User: How does a binder grip a surface with so little to hold? This site on an arsenate reductase from a Planctomycetota bacterium is rich in alanine and glycine, with a few larger nonpolar side chains and scattered charges. The binder is a helical miniprotein.

Target: MDNVFIHLGTCNTCKKIWQQLGAKAQKKLTQRELKSAPLKPGEVDALKKLAGSYEALFSRRSQQIKKLGLDVKSFGEKDFRKYILEHYSFLKRPVVVVDGNIFIGNAKAAVDGAKAAL

Starting binder: HHHHHHSQKEQVKKLLKKLEKLFKKSKASKKFEKKAKKIVKKNLKKYSLQQAKNELYALLYEFRKYQKHHQ

Modelled complex:
Amino acid sequence: MDNVFIHLGTCNTCKKIWQQLGAKAQKKLTQRELKSAPLKPGEVDALKKLAGSYEALFSRRSQQIKKLGLDVKSFGEKDFRKYILEHYSFLKRPVVVVDGNIFIGNAKAAVDGAKAAL
Amino acid sequence: HHHHHHSQKEQVKKLLKKLEKLFKKSKASKKFEKKAKKIVKKNLKKYSLQQAKNELYALLYEFRKYQKHHQ
């Protein structure tokens, strides 16, 4: 998992960030769309290795949390990994990997960091 | 897990040193050196090493923009 922009095609935030990353991203990064190409367990594990934890990859904003009645406060790393693998909405979006450096989500530091690594 | 934290801590420290050297070569840069040290100090205290890396890269981006406009 390197030089990749991991996103969901219907995610407007992901579309905006892709435009913000500009021509360097288009030249260097491969897009990975989560519905058409879901992440395999080994790929999620590779992202965890870069991010330091599965919790760092986990979206606390997923509507599936309420729908499934999940108690995220009790989650350990095994729980975060399980749910990221079960449904794409549990992965924070976008995930950008540039030369082994991971940038997660839509915070200004993550987007600007990705720009600097490109 | 503890091994991964050690490796990320070393990566953060190496990145900080690299940025400090880069900033010192620029006439503009005591402000950026101070910001970089604050980022690392804050995020080591919180055990948020990935956030430290993100923020250091974001600071590098701001530095490059500053150089383009203030040379």

Model: It has to fit those small residues closely while accommodating the polar groups around them. The structures and outcomes here are all computed, not measured in a lab. Each mutant is made from the running best, initially the starting binder, and compared with it.

User: In binder helix 3, Y61 rests on target D112 and K115, and R64 hydrogen-bonds to the target's A116 backbone. What do Y61->E and R64->I do together?

Model: The pair is predicted to be damaging, with no reliable pose. Glutamate may repel D112, and isoleucine's side chain cannot hydrogen-bond, but their effects cannot be separated.

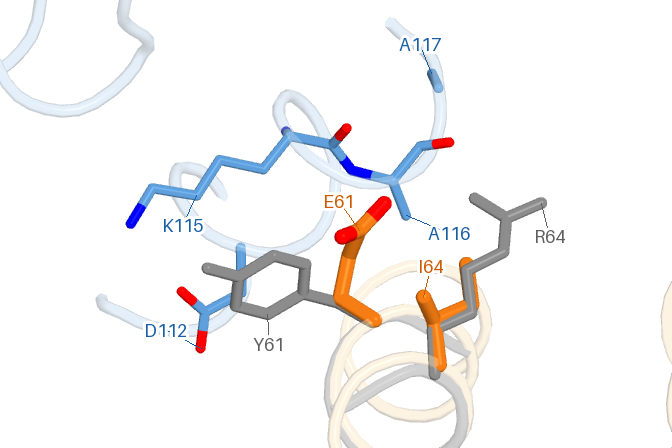
Y61->E and R64->I overlaid on the earlier pose near target D112, K115 and A116, with old side chains gray, new ones orange and target residues blue. Throughout, dashed lines are the polar contacts of just the one model drawn; the discussion ignores those that don't recur across predictions.

User: What about R64->K alone, at that bond to A116?

Model: It is predicted to be tolerated, though its pose is uncertain. Arginine itself may be dispensable. The running best stays.

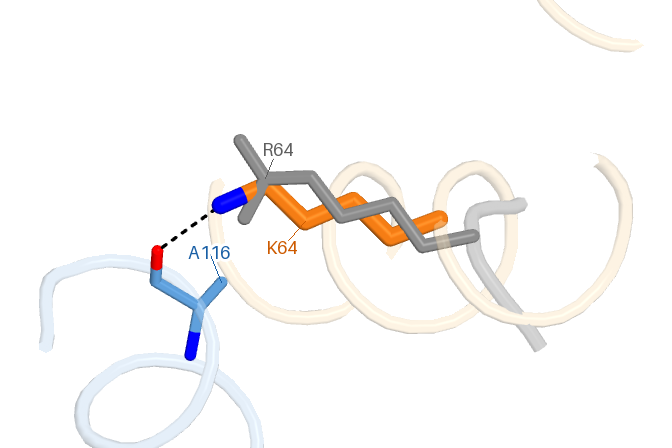
R64->K beside target A116.

User: Binder A58, in helix 3, lies against target A109 and D112. How does A58->N fare?

Model: It is predicted to bind worse and has no dependable pose. The spot may be too tight for anything much larger than a methyl group.

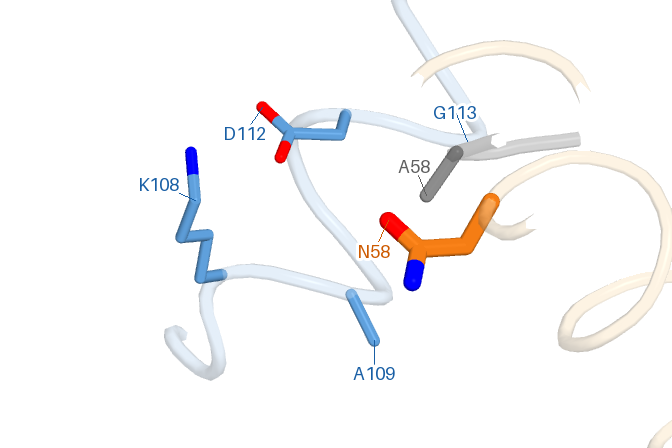
A58->N with target A109, D112 and G113.

User: Next door, Y57 hydrogen-bonds to target N101 and contacts N101, F103, G113, A116 and A117. What about Y57->V?

Model: This mutant comes out behind in the prediction, without a convincing pose. Valine is probably too short to cover the patch that the ring spans.

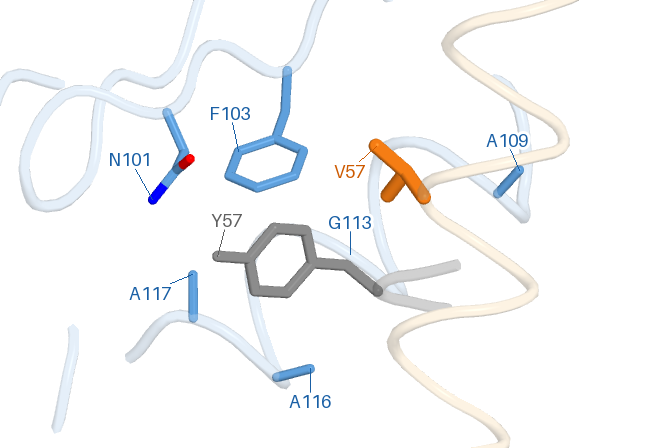
Y57->V with target N101, F103, G113 and A117.

User: E55, also in binder helix 3, only grazes target A109. And E55->I?

Model: It is predicted to diminish binding. No trustworthy pose emerges, and so marginal a contact does not explain the loss.

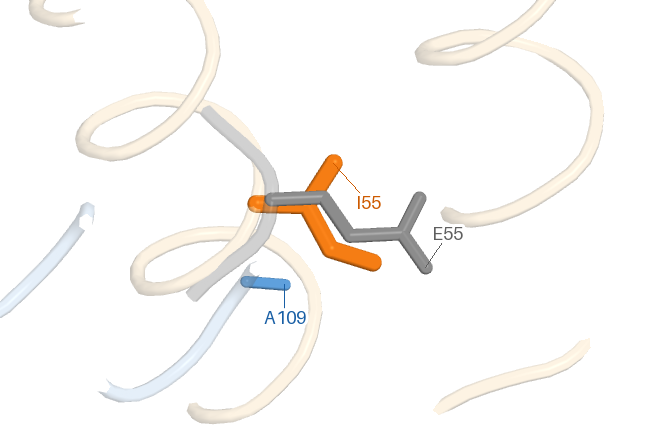
E55->I near target A109.

User: In binder helix 1, H4 leans on target K49. What happens with H4->E?

Model: The replacement is predicted to be advantageous and enters the running best. E4 forms a salt bridge with target K48, so a negative charge plausibly suits this lysine-bearing edge.

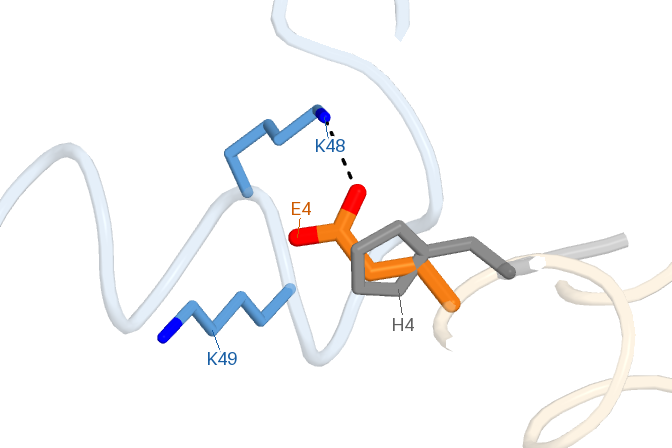
H4->E with target K48 and K49.

User: Binder Y57 now touches target N101, F103, G113 and A117, still hydrogen-bonding to N101. What does Y57->F do?

Model: It is predicted to bind far better and is carried forward. F57 keeps all four packing partners and gives up the hydrogen bond. The ring seems to be what matters on this largely nonpolar patch, and the hydroxyl may cost more to strip of water than its bond repays.

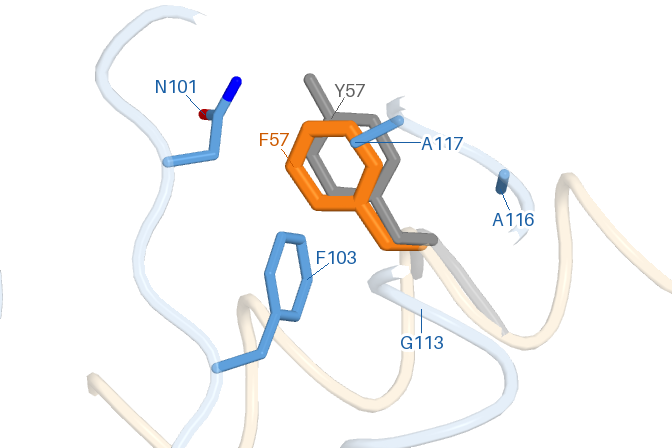
Y57->F with target N101, F103, G113 and A117.

User: Binder A58 still meets target A109 and D112. How about A58->M?

Model: That is predicted to be severely damaging, with no credible pose. Since polar asparagine and nonpolar methionine both fall behind, size is the likely problem.

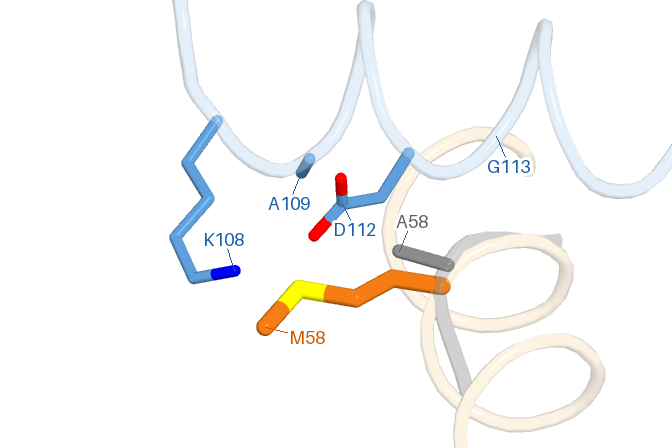
A58->M with target A109, D112 and G113.

User: S7, in binder helix 1, has no lasting contact with the target. What comes of S7->R?

Model: It is predicted to boost binding and joins the running best. R7 hydrogen-bonds to the backbone of target K49, probably because arginine reaches where serine cannot. Meanwhile, binder E4 trades its salt bridge for contact with target G52.

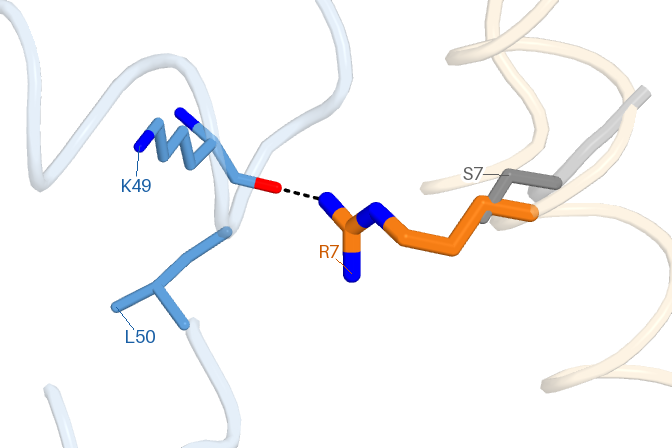
S7->R with target K49 and L50.

User: Binder Q8, in helix 1, hydrogen-bonds to the target's K49 backbone and touches G52. In helix 3, Q50 and N54 both hydrogen-bond to the target's I102 backbone, Q50 also contacting A51 and I102, and N54 contacting F103. What about Q8->M, Q50->N and N54->T together?

Model: The mutant comes out ahead in the prediction, and all three are kept. M8 lies on target A51 and G52, N50 on A51, and T54 on A109 and A110, while binder E4 leaves G52. Close packing on small residues may outweigh the lost hydrogen bonds, but no single replacement can take the credit.

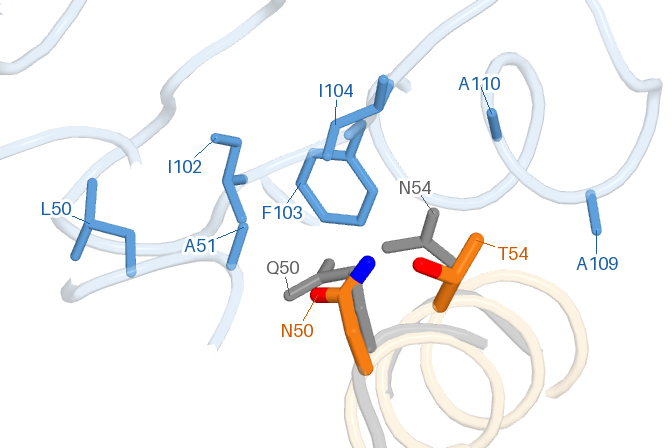
N54->T and Q50->N with target A51, I102, F103, A109 and A110.

User: With binder M8 on target A51 and G52, what does M8->T do?

Model: It is predicted to bind worse. T8 makes no consistent contact, presumably being too short to reach.

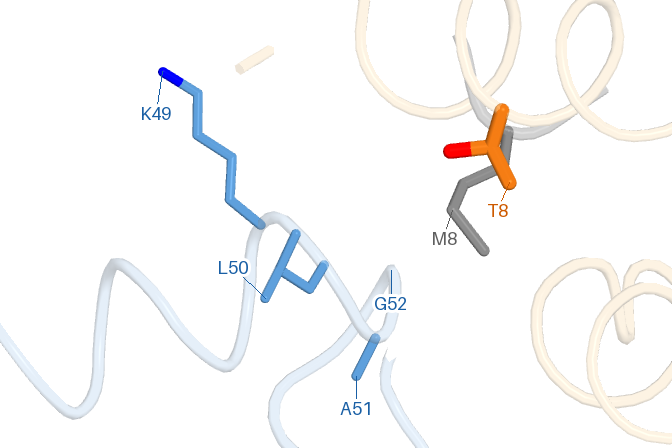
M8->T with target A51 and G52.

User: Binder R64 still bonds to the target's A116 backbone. And R64->Q?

Model: It is predicted to be tolerated, leaving the running best unchanged. Q64 simply rests against A116, suggesting that neither the charge nor the bond is essential.

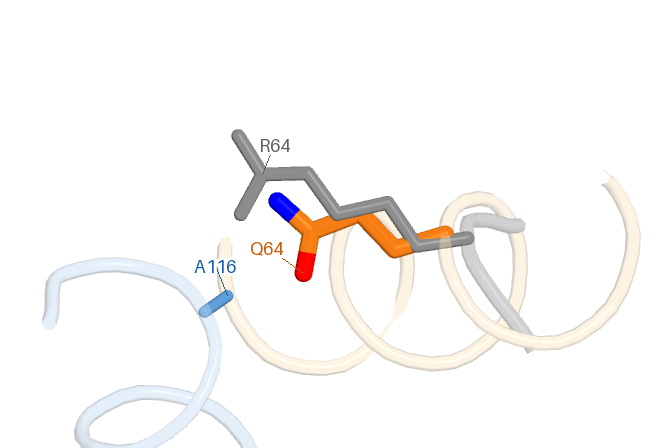
R64->Q beside target A116.

User: What if M8->Q restores the binder's original residue beside target A51 and G52?

Model: The mutant comes out level in the prediction, so M8 stays. Q8 touches G52, binder E4 regains G52, and binder K53 hydrogen-bonds to the target's L50 backbone. Length apparently matters more here than greasiness, and methionine alone is unlikely to explain the earlier triple mutant's gain.

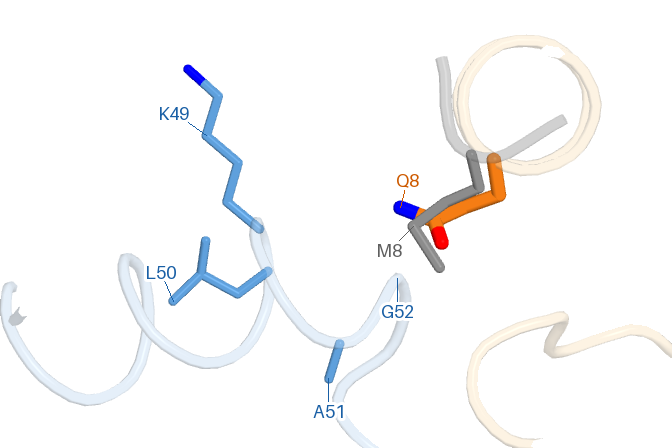
M8->Q with target L50, A51 and G52.

User: Binder Y47, in a loop, and L49, in helix 3, make no steady target contact. What about Y47->K with L49->F?

Model: The pair is predicted to be advantageous and is retained. Neither new residue holds a target contact either, so the interface offers no explanation, and their contributions cannot be told apart.

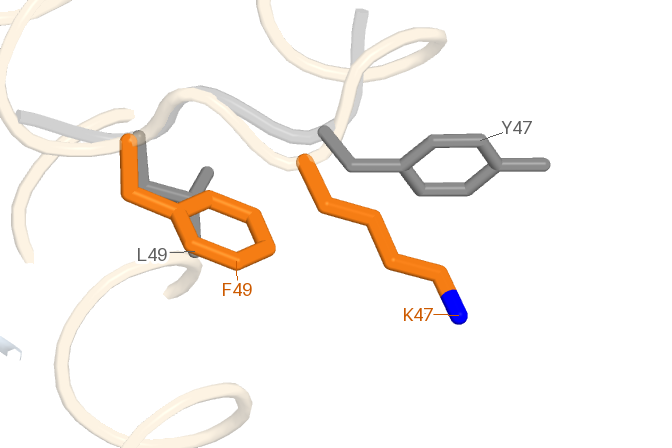
Y47->K and L49->F, with no target residue near enough to draw.

User: Binder N50 sits against target A51. How does N50->K fare?

Model: It is predicted to diminish binding sharply, and no reliable pose remains. The longer glutamine fitted here earlier, so burying a positive charge may be more of a problem than length alone.

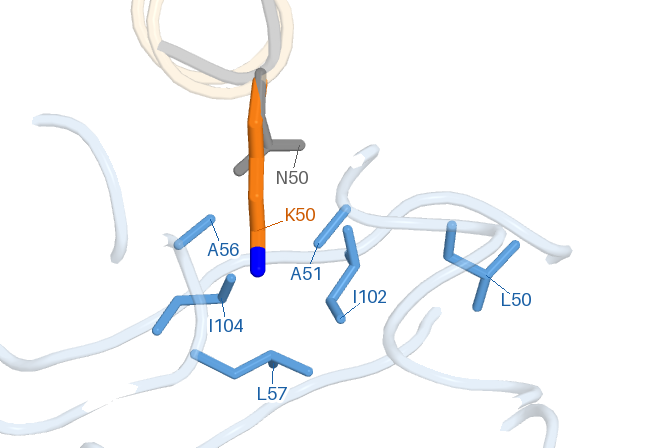
N50->K overlaid on the earlier pose near target L50, A51, I102 and I104.

User: S29, in binder helix 2, has no stable target contact. What does S29->A do?

Model: It is predicted to be tolerated but is not kept. A29 also stays clear of the target, which fits the lack of change.

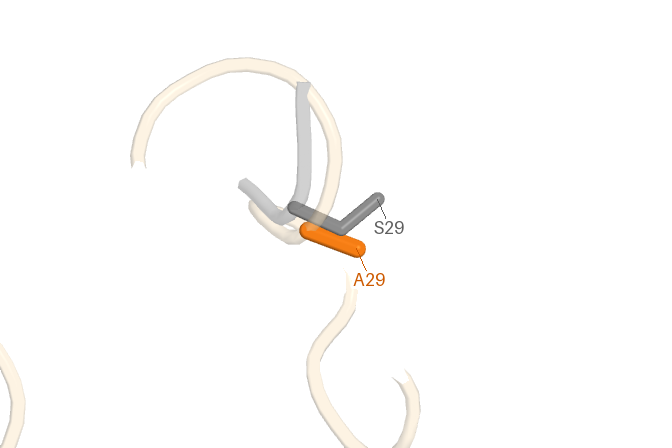
S29->A, with no target residue close enough to show.

User: Binder N50 touches target A51, and F57 covers target N101, F103, G113 and A117. What about N50->H with F57->V?

Model: This mutant comes out far behind in the prediction, with its pose unresolved. Losing the ring is a plausible cause, given the earlier valine result, but histidine may contribute too.

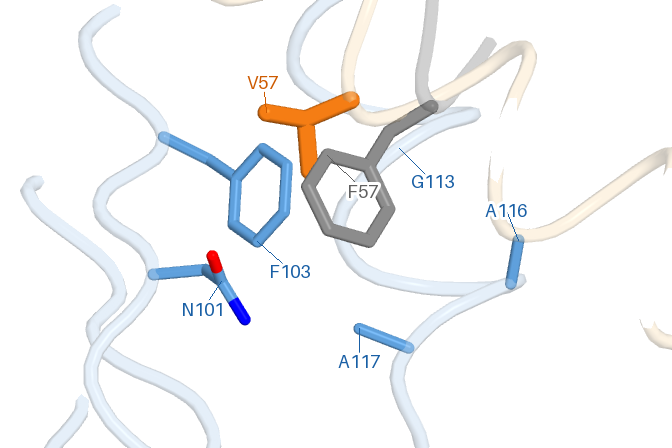
F57->V with target N101, F103, G113 and A117.

User: Which design is best overall?

Model: The one carrying H4->E, S7->R, Q8->M, Y47->K, L49->F, Q50->N, N54->T and Y57->F. It is predicted to bind far better than the start, with a confidently modelled interface in which binder E4 again pairs with target K48.

Final binder: HHHEHHRMKEQVKKLLKKLEKLFKKSKASKKFEKKAKKIVKKNLKKKSFNQAKTELFALLYEFRKYQKHHQ

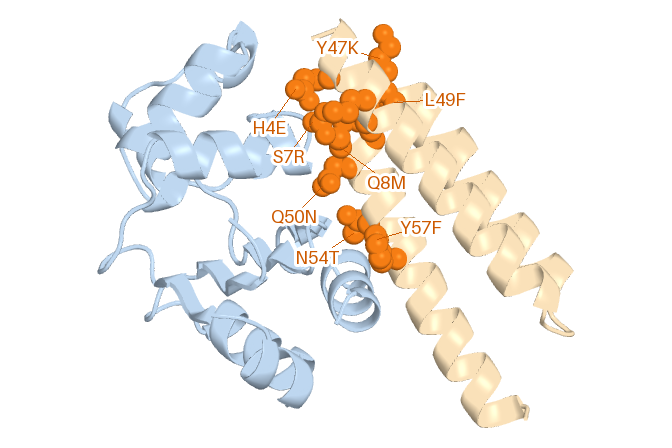
The final complex, with the target pale blue, the binder pale orange and side chains that differ from the start as orange spheres.

User: So what does this target want from a binder?

Model: The predictions favor a close, mostly nonpolar fit along binder helix 3. Its centerpiece is phenylalanine at 57, over target N101, F103, G113 and A117, beside a small alanine at 58 against target A109 and D112. Binder N50 and T54 rest on target alanines, and L60 and Y61 extend the contact to target A116, D112 and K115, though none of these four is shown individually to help. Position 64 accepts arginine, lysine or glutamine.

In binder helix 1, the predictions favor glutamate at 4 near target K48, arginine at 7 reaching the target's K49 backbone, and a long side chain at 8 over target G52. They argue against valine at 57, bulk at 58, lysine at 50, threonine at 8, isoleucine at 55, and glutamate at 61 combined with isoleucine at 64.